Minibinder design against a CYTH domain-containing protein

Target, from Alphaproteobacteria: MEIERKFLVKDDSWKSEILKSEKILQFYLTDENQTPTLRLRLKEATGILTIKYPSTSSSILIREEFEYEIPVKDVLAQQKSAKGQAIQKTRHHVSGPGNLVWEVDVFESPKAGLVLAEIELNNADDRIILPKWVGEEVTSDAAYSNIKMAFLDSKPT

Starting binder, 80 residues: RIVKRKKKPLNTPSDLIKVLENIAENHKKHGQESAAEIFEKFAKIVKKYPSPEDLEKLAKEVSGNHSDFLKILIRIALKQ

Modelled complex:
Amino acid sequence: MEIERKFLVKDDSWKSEILKSEKILQFYLTDENQTPTLRLRLKEATGILTIKYPSTSSSILIREEFEYEIPVKDVLAQQKSAKGQAIQKTRHHVSGPGNLVWEVDVFESPKAGLVLAEIELNNADDRIILPKWVGEEVTSDAAYSNIKMAFLDSKPT
Amino acid sequence: RIVKRKKKPLNTPSDLIKVLENIAENHKKHGQESAAEIFEKFAKIVKKYPSPEDLEKLAKEVSGNHSDFLKILIRIALKQ
Repeated sequence: MEIERKFLVKDDSWKSEILKSEKILQFYLTDENQTPTLRLRLKEATGILTIKYPSTSSSILIREEFEYEIPVKDVLAQQKSAKGQAIQKTRHHVSGPGNLVWEVDVFESPKAGLVLAEIELNNADDRIILPKWVGEEVTSDAAYSNIKMAFLDSKPT
Repeated sequence: RIVKRKKKPLNTPSDLIKVLENIAENHKKHGQESAAEIFEKFAKIVKKYPSPEDLEKLAKEVSGNHSDFLKILIRIALKQ
């Protein structure tokens, strides 16, 4: 079980703390309101299929995800079948206080220039020291979810 | 926000069967019986005819609701 918190970024001082960087291309094979959600991701030399299920009415915040490694060529072959817009971003792994590693995503499309910082925690009540470059927490703001960004210009019919 | 992640291979017909059964079970948990029955049927067909040749034929012939999911999963399992 992983707990994810998401933040805006105040400045670019995080760049001096980068541990590694990877290019990400991802897109959905399902429409925005379709469940389960099927997503393909190319992360450097690894293809990933993700199947996401909605939370149950009795489960407050838990969503089940299943990840499967797949060949890069299968991701690329499916790109023409993408729904919505493909997301292109660079993920930087950034050292932070308490030996935590932050994922700082710099978006190329859509929303070119958007920077989001994410941290994965083992416990919801873990106390963390935020780096000085971390800004407003947007964990619950759907506008910064990957699926909403992929469907920014789409209208349901 | 709490996310529960499970990493499973999708390399063999046995893996494909397990993925289809998991999808069916999750649809049952969400009260989506029509979808659950469809994925259960997909899993049964793959169990009965698991060869690469049969799966390619299945991917070409399958139609109706959720058939696009099955076609994609078969392509991935066959490394195509």

The target site centers on strands carrying hydrophobic and aromatic residues (Leu38, Ile51, Phe66, Tyr68) and acidic ones (Glu67, Glu69). Loops contribute Pro36 and Tyr53, and a helix adds Asp74 and Gln78. All structures and outcomes here are computed, and no experiment backs them. Mutations are always in the binder, and the residues they touch are the target's.

Step 1. Ile23→Leu and His30→Arg alter helix 1 of the starting binder, which has no reliable pose to read contacts from. The variant outperforms the start in silico, and both mutations are kept. Leu23 packs against target Ile51 and Tyr53, while Arg30 lies against Tyr53 and Thr56 and hydrogen-bonds to the Pro54 backbone. A hydrophobic contact and a long hydrogen-bond donor may together settle the helix, though their contributions cannot be separated.

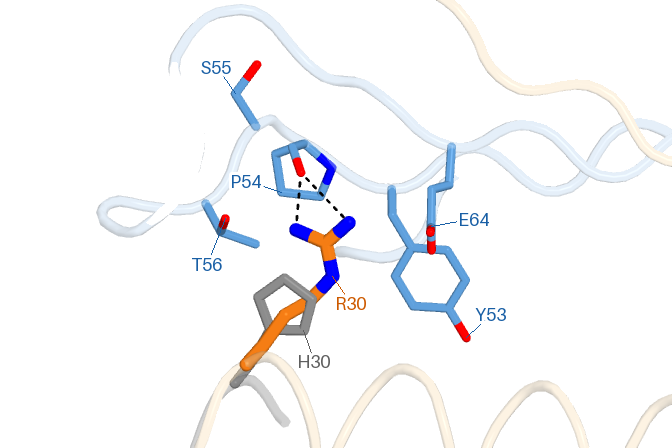
His30→Arg near target Tyr53, Pro54 and Thr56, with the old side chain gray, the new one orange and target residues blue. Dashes in these pictures mark polar contacts in a single prediction; the description keeps to bonds found in a majority of the models.

Step 2. Leu10→Arg replaces a loop residue that rests on target Tyr68. In silico, it underperforms the best design so far by a wide margin and is dropped. No dependable pose remains, suggesting that this spot needs a hydrophobic side chain.

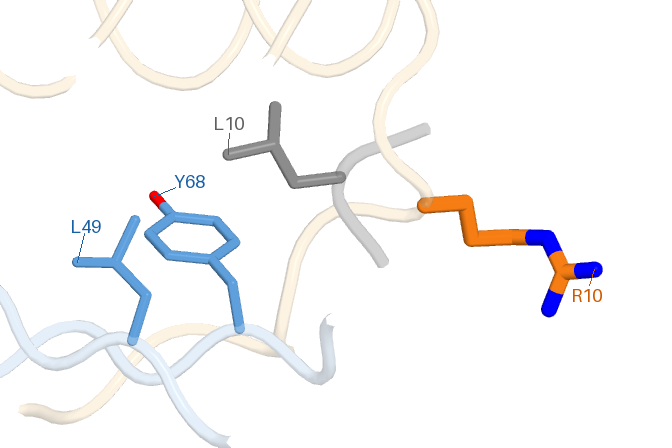
Leu10→Arg with target Leu49 and Tyr68.

Step 3. Leu73→Phe enlarges a helix 4 residue that grazes target Leu49 and Ile51. This variant underperforms badly in silico, so Leu73 stays. The binder cannot be placed with confidence, perhaps because the rigid ring does not fit.

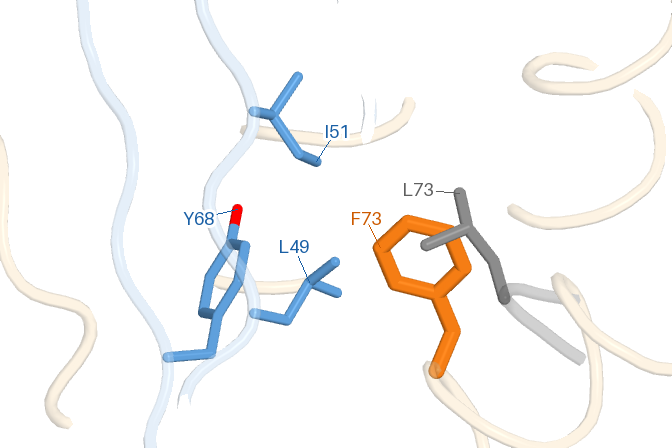
Leu73→Phe with target Leu49, Ile51 and Tyr68.

Step 4. Ile2→Ala comes with His27→Leu. Ile2, in the N-terminal loop, packs against target Met1, Ile3 and Ile62 and makes backbone hydrogen bonds with Leu61 and Arg63. His27, in helix 1, brushes Pro36 and Tyr53. The pair outperforms the best design so far in silico and is carried forward. Ala2 only skims the target, Leu27 keeps the same light touches, and binder Lys29 loses a salt bridge to target Glu64. These contacts do not explain the gain.

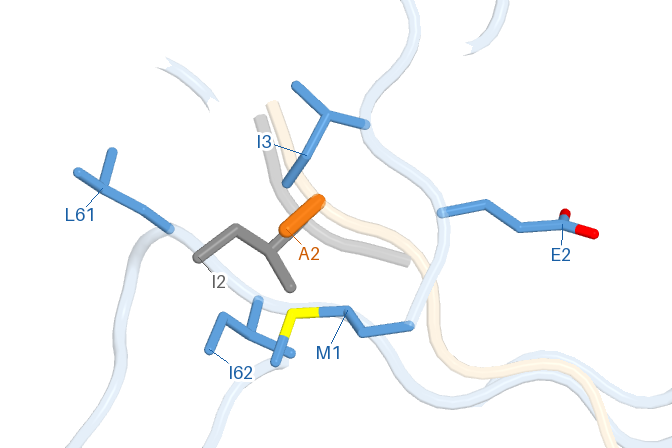
Ile2→Ala with target Met1, Ile3 and Ile62.

Step 5. Asn22→Asp changes a helix 1 residue packed on target Phe66, and Lys79→Asn changes a C-terminal loop residue in light contact with Pro71 and Asp74. Together they underperform in silico, and neither is kept. Asp22 merely grazes Tyr53, Asn79 makes a backbone hydrogen bond to Lys73, and binder Asn26 also leaves Phe66. Uncovering that ring may be costly, but either mutation could be responsible.

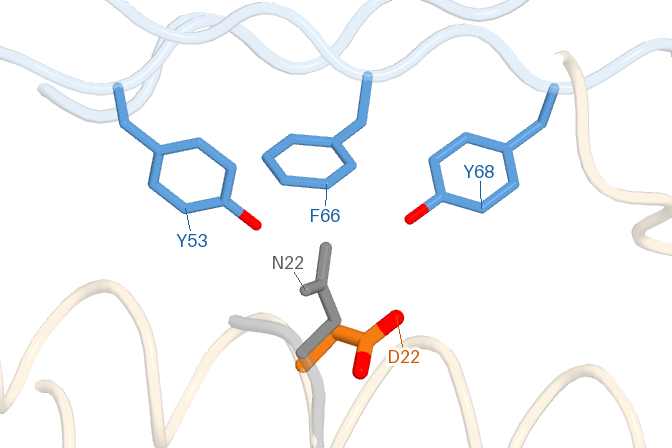
Asn22→Asp with target Tyr53, Phe66 and Tyr68.

Step 6. Phe69→Ile shrinks a helix 4 residue that packs against target Thr30, Pro36, Leu38 and Ile51. In silico, the variant outperforms the best design so far and replaces it. Ile69 retains Pro36 and Leu38, and the pose shifts, giving binder Lys7 a salt bridge to target Glu67 and bringing binder Leu73 onto Leu38. The smaller side chain probably lets the helix seat differently.

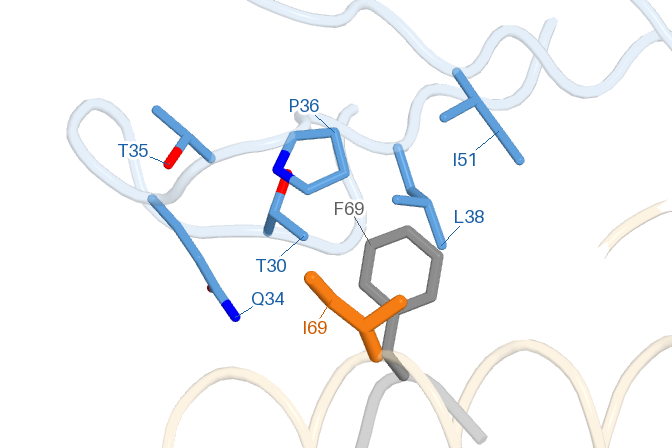
Phe69→Ile with target Thr30, Pro36, Leu38 and Ile51.

Step 7. Pro9→Leu and Leu10→Glu change adjacent loop residues. Pro9 lightly touches target Tyr68 and Glu69, while Leu10 pairs its backbone with Glu69 and packs on Ile70. The double mutant underperforms severely in silico and is discarded. It has no trustworthy pose. As in step 2, a charge at position 10 may be the problem, although losing proline's rigidity could also matter.

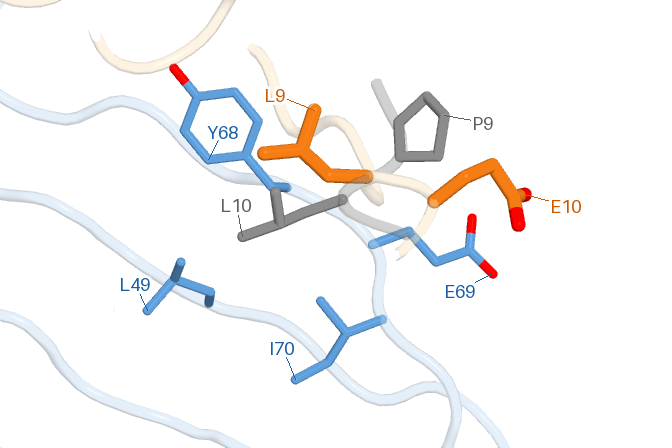
Pro9→Leu and Leu10→Glu with target Tyr68, Glu69 and Ile70.

Step 8. Lys6→Arg alters an N-terminal loop residue with no consistent target contact. It roughly matches the best design so far in silico and is not adopted. In a shifted pose, Arg6 forms a salt bridge with target Glu64, packs on Phe66 and pairs its backbone with Glu65 and Glu67. Binder Lys7 gives up Ile48 and Glu67, so gains and losses may cancel.

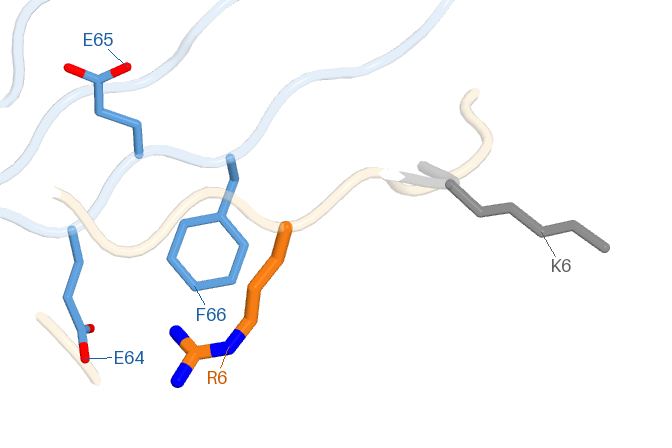
Lys6→Arg with target Glu64, Glu65 and Phe66.

Step 9. Asn65→Ala trims a loop residue that just reaches target Gln34. The variant outperforms the best design so far in silico, and Ala65 is retained. It makes no lasting target contact, but binder Leu23 moves from Tyr53 onto Ile51 and Phe66, and binder Leu73 leaves Leu38. The benefit seems indirect, possibly through better hydrophobic packing of helix 1.

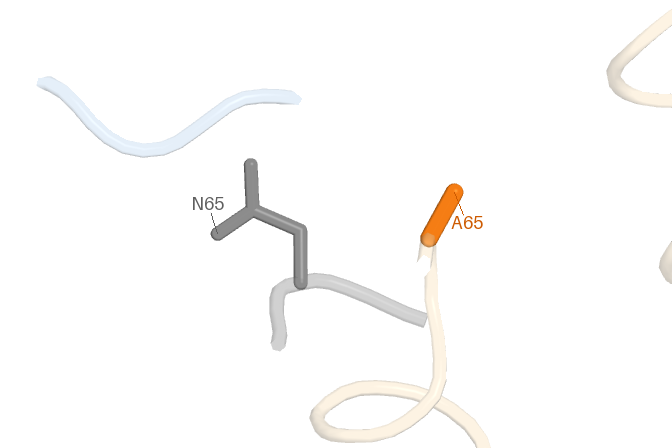
Close-up of Asn65→Ala.

Step 10. Lys79→Asn is now made alone, where Lys79 packs against target Asp74 and forms a salt bridge with it. The result underperforms in silico, so lysine stays. Asn79 keeps the packing, but its neutral amide cannot pair charges, which likely accounts for the drop.

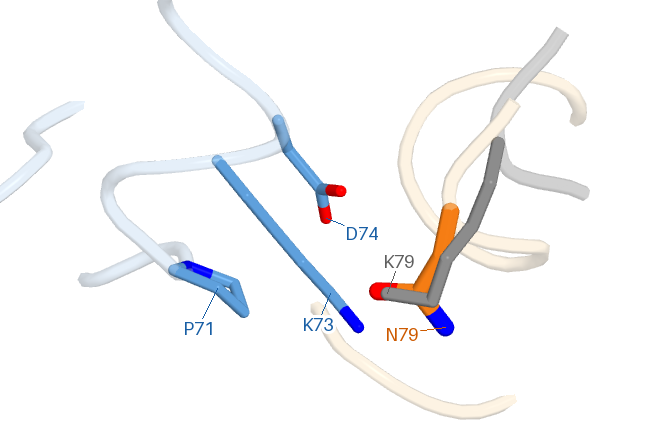
Lys79→Asn with target Pro71, Lys73 and Asp74.

Step 11. Lys6→Arg returns in the design carrying Ala65, where Lys6 still has no regular partner. Here it underperforms heavily in silico and is rejected. Arg6 again engages target Phe66 and the backbone of Glu65 and Glu67, but without the Glu64 salt bridge. Binder Lys7 loses its Glu67 salt bridge and its Tyr68 packing. The exchange may be less even than in step 8.

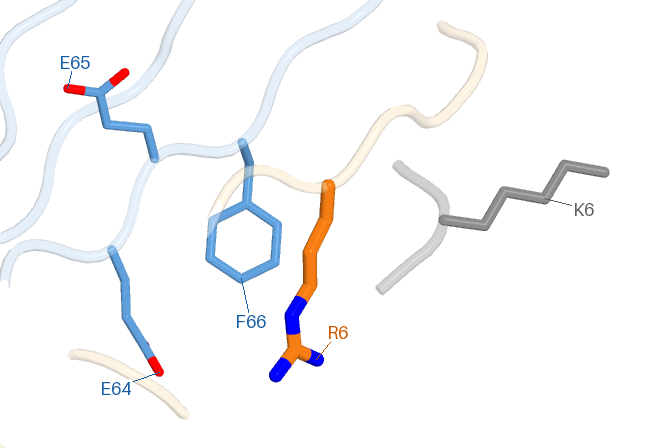
Lys6→Arg with target Glu64, Glu65 and Phe66.

Step 12. Lys6→Arg is combined with Gln80→Asn. Lys6 has no stable partner, and the terminal Gln80 makes a backbone hydrogen bond to target Lys80. In silico the combination underperforms by far, and both are dropped. The pose shifts, with Arg6 on Phe66 and paired with the Glu67 backbone, and Asn80 out of steady contact. Binder Lys7 no longer packs on Glu67 or Tyr68, so disruption at both ends may contribute.

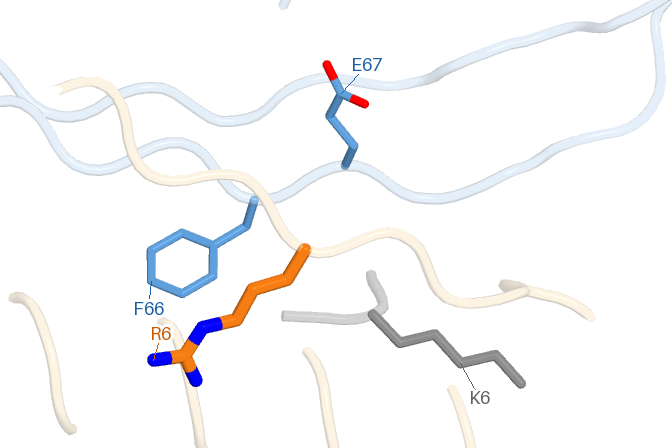
Lys6→Arg with target Phe66 and Glu67.

Step 13. Gln80→Asn alone shortens the residue bonded to target Lys80. It underperforms the best design so far in silico and is set aside. Asn80 holds no steady contact, and binder Lys79 stops packing on target Asp74, suggesting a looser C-terminus.

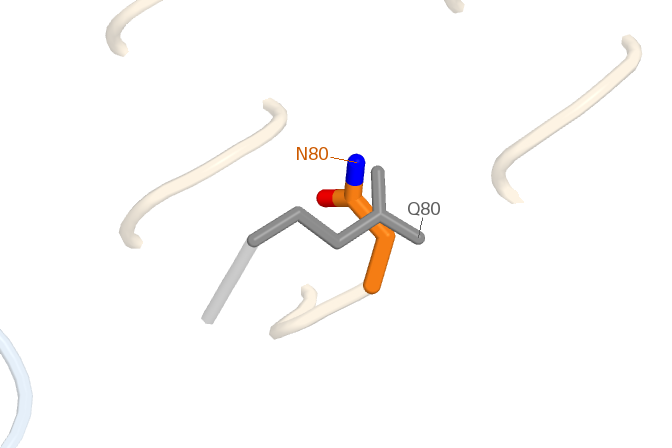
Close-up of Gln80→Asn.

Step 14. Arg1→Ser and Lys4→Ile replace two N-terminal residues, neither in sustained contact with the target. The variant underperforms sharply in silico and is not kept. Ser1 pairs its backbone with target Glu4, while Ile4 packs on Met1 and Ile62 and makes backbone bonds with Arg63 and Glu65. The pose shifts, pulling binder Lys7 from Glu67 and Tyr68 and binder Leu10 from Ile70. The new contacts apparently fail to compensate.

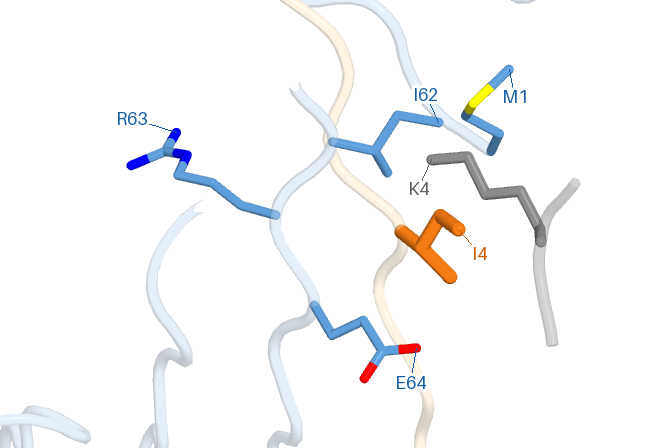
Lys4→Ile with target Met1, Ile62 and Arg63.

Step 15. Lys4→Ile is paired with Tyr49→Gly, both at loop positions without steady target contacts. Large underperformance in silico rules the pair out. Gly49 finds no partner, and Ile4 makes the same contacts as in step 14. In the shifted pose, binder Lys7 again loses Glu67 and Tyr68, and binder Lys8 loses its backbone bond to Glu69. The shared pattern hints at Ile4.

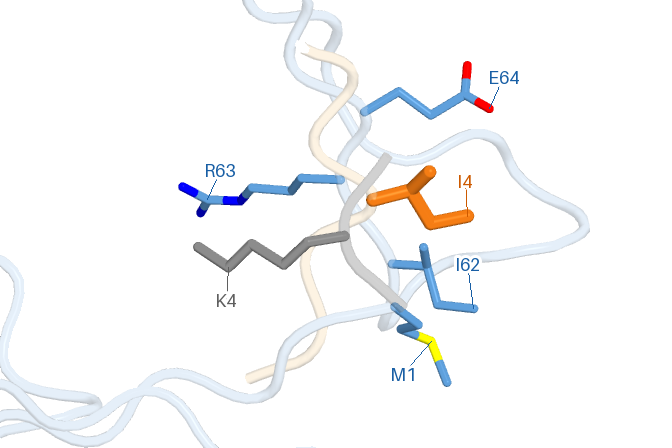
Lys4→Ile with target Met1, Ile62 and Arg63.

Step 16. Val3→Thr changes a loop residue with no persistent contact, and Ile72→Thr changes a helix 4 residue packed on target Leu29 and Leu38. The two together underperform greatly in silico and are discarded. Thr3 remains unengaged and Thr72 keeps both partners, but binder Arg75 and Ile76 leave target Gln78, and binder Lys79 stops packing on Asp74. A polar, poorer helix former against two leucines is a plausible cause, though it is not tested alone.

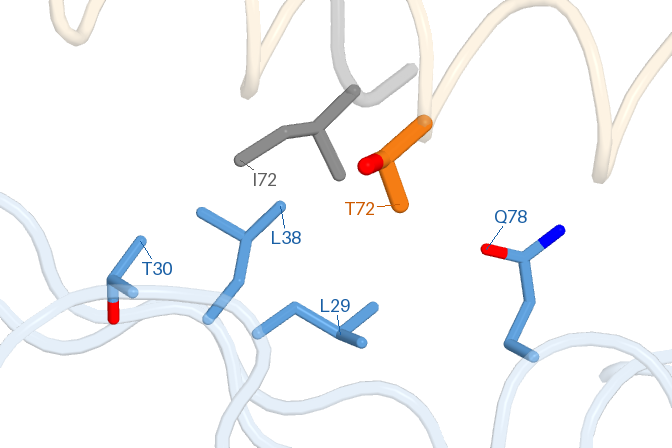
Ile72→Thr with target Leu29, Leu38 and Gln78.

Step 17. Lys4→Ile is the sole mutation, again replacing a lysine with no fixed partner. It underperforms markedly in silico, and Lys4 stays. Ile4 pairs its backbone with target Arg63 and Glu65, the pose shifts, and binder Lys7 loses Glu67 and Tyr68. This mutation is therefore enough for a large drop, perhaps because strand-favoring isoleucine promotes a competing backbone pairing.

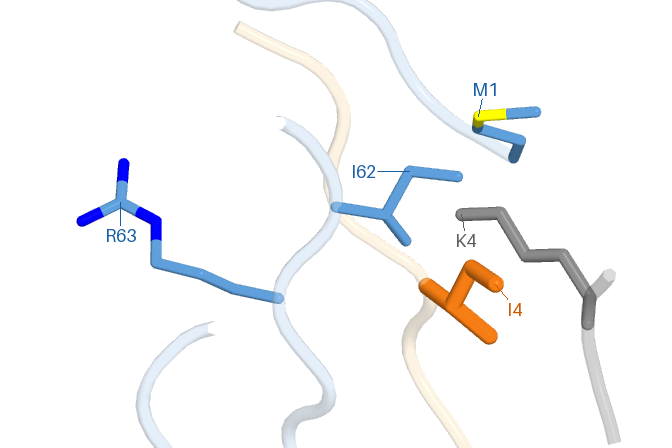
Lys4→Ile with target Met1, Ile62 and Arg63.

The best design overall comes from step 9 and carries Ile2→Ala, Ile23→Leu, His27→Leu, His30→Arg, Asn65→Ala and Phe69→Ile. It far outperforms the start in silico, and its predicted interface is confident.

Final binder: RAVKRKKKPLNTPSDLIKVLENLAENLKKRGQESAAEIFEKFAKIVKKYPSPEDLEKLAKEVSGAHSDILKILIRIALKQ

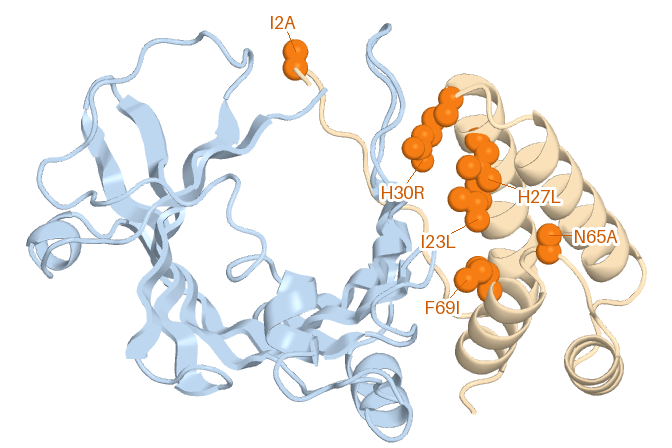
The final complex, with the target pale blue, the binder pale orange and side chains that differ from the start as orange spheres.

The predictions favor a binder that holds this target in three places. Along the target's Glu67 to Ile70 strand, they favor positively charged Lys7 against Glu67 and Tyr68, backbone pairing from Lys8 and Leu10 to Glu69, and a hydrophobic side chain at position 10. In helix 1, Leu23 and Leu27 cover target Ile51, Phe66 and Tyr53, Asn22 hydrogen-bonds to Tyr68, and the long Arg30 reaches the Pro54 backbone. In helix 4, aliphatic Ile69 and Ile72 suit the patch of target Leu29, Pro36 and Leu38, with a small residue at 65 just before them. Beyond that helix, Lys79 complements target Asp74, and Gln80 is preferred to asparagine.

The predictions disfavor phenylalanine at binder positions 69 and 73, charge at 10, loss of the positive charge at 79, and possibly a polar residue at 72. They also argue against Ile4 and Arg6, whose added contacts come with a weaker modelled hold by Lys7.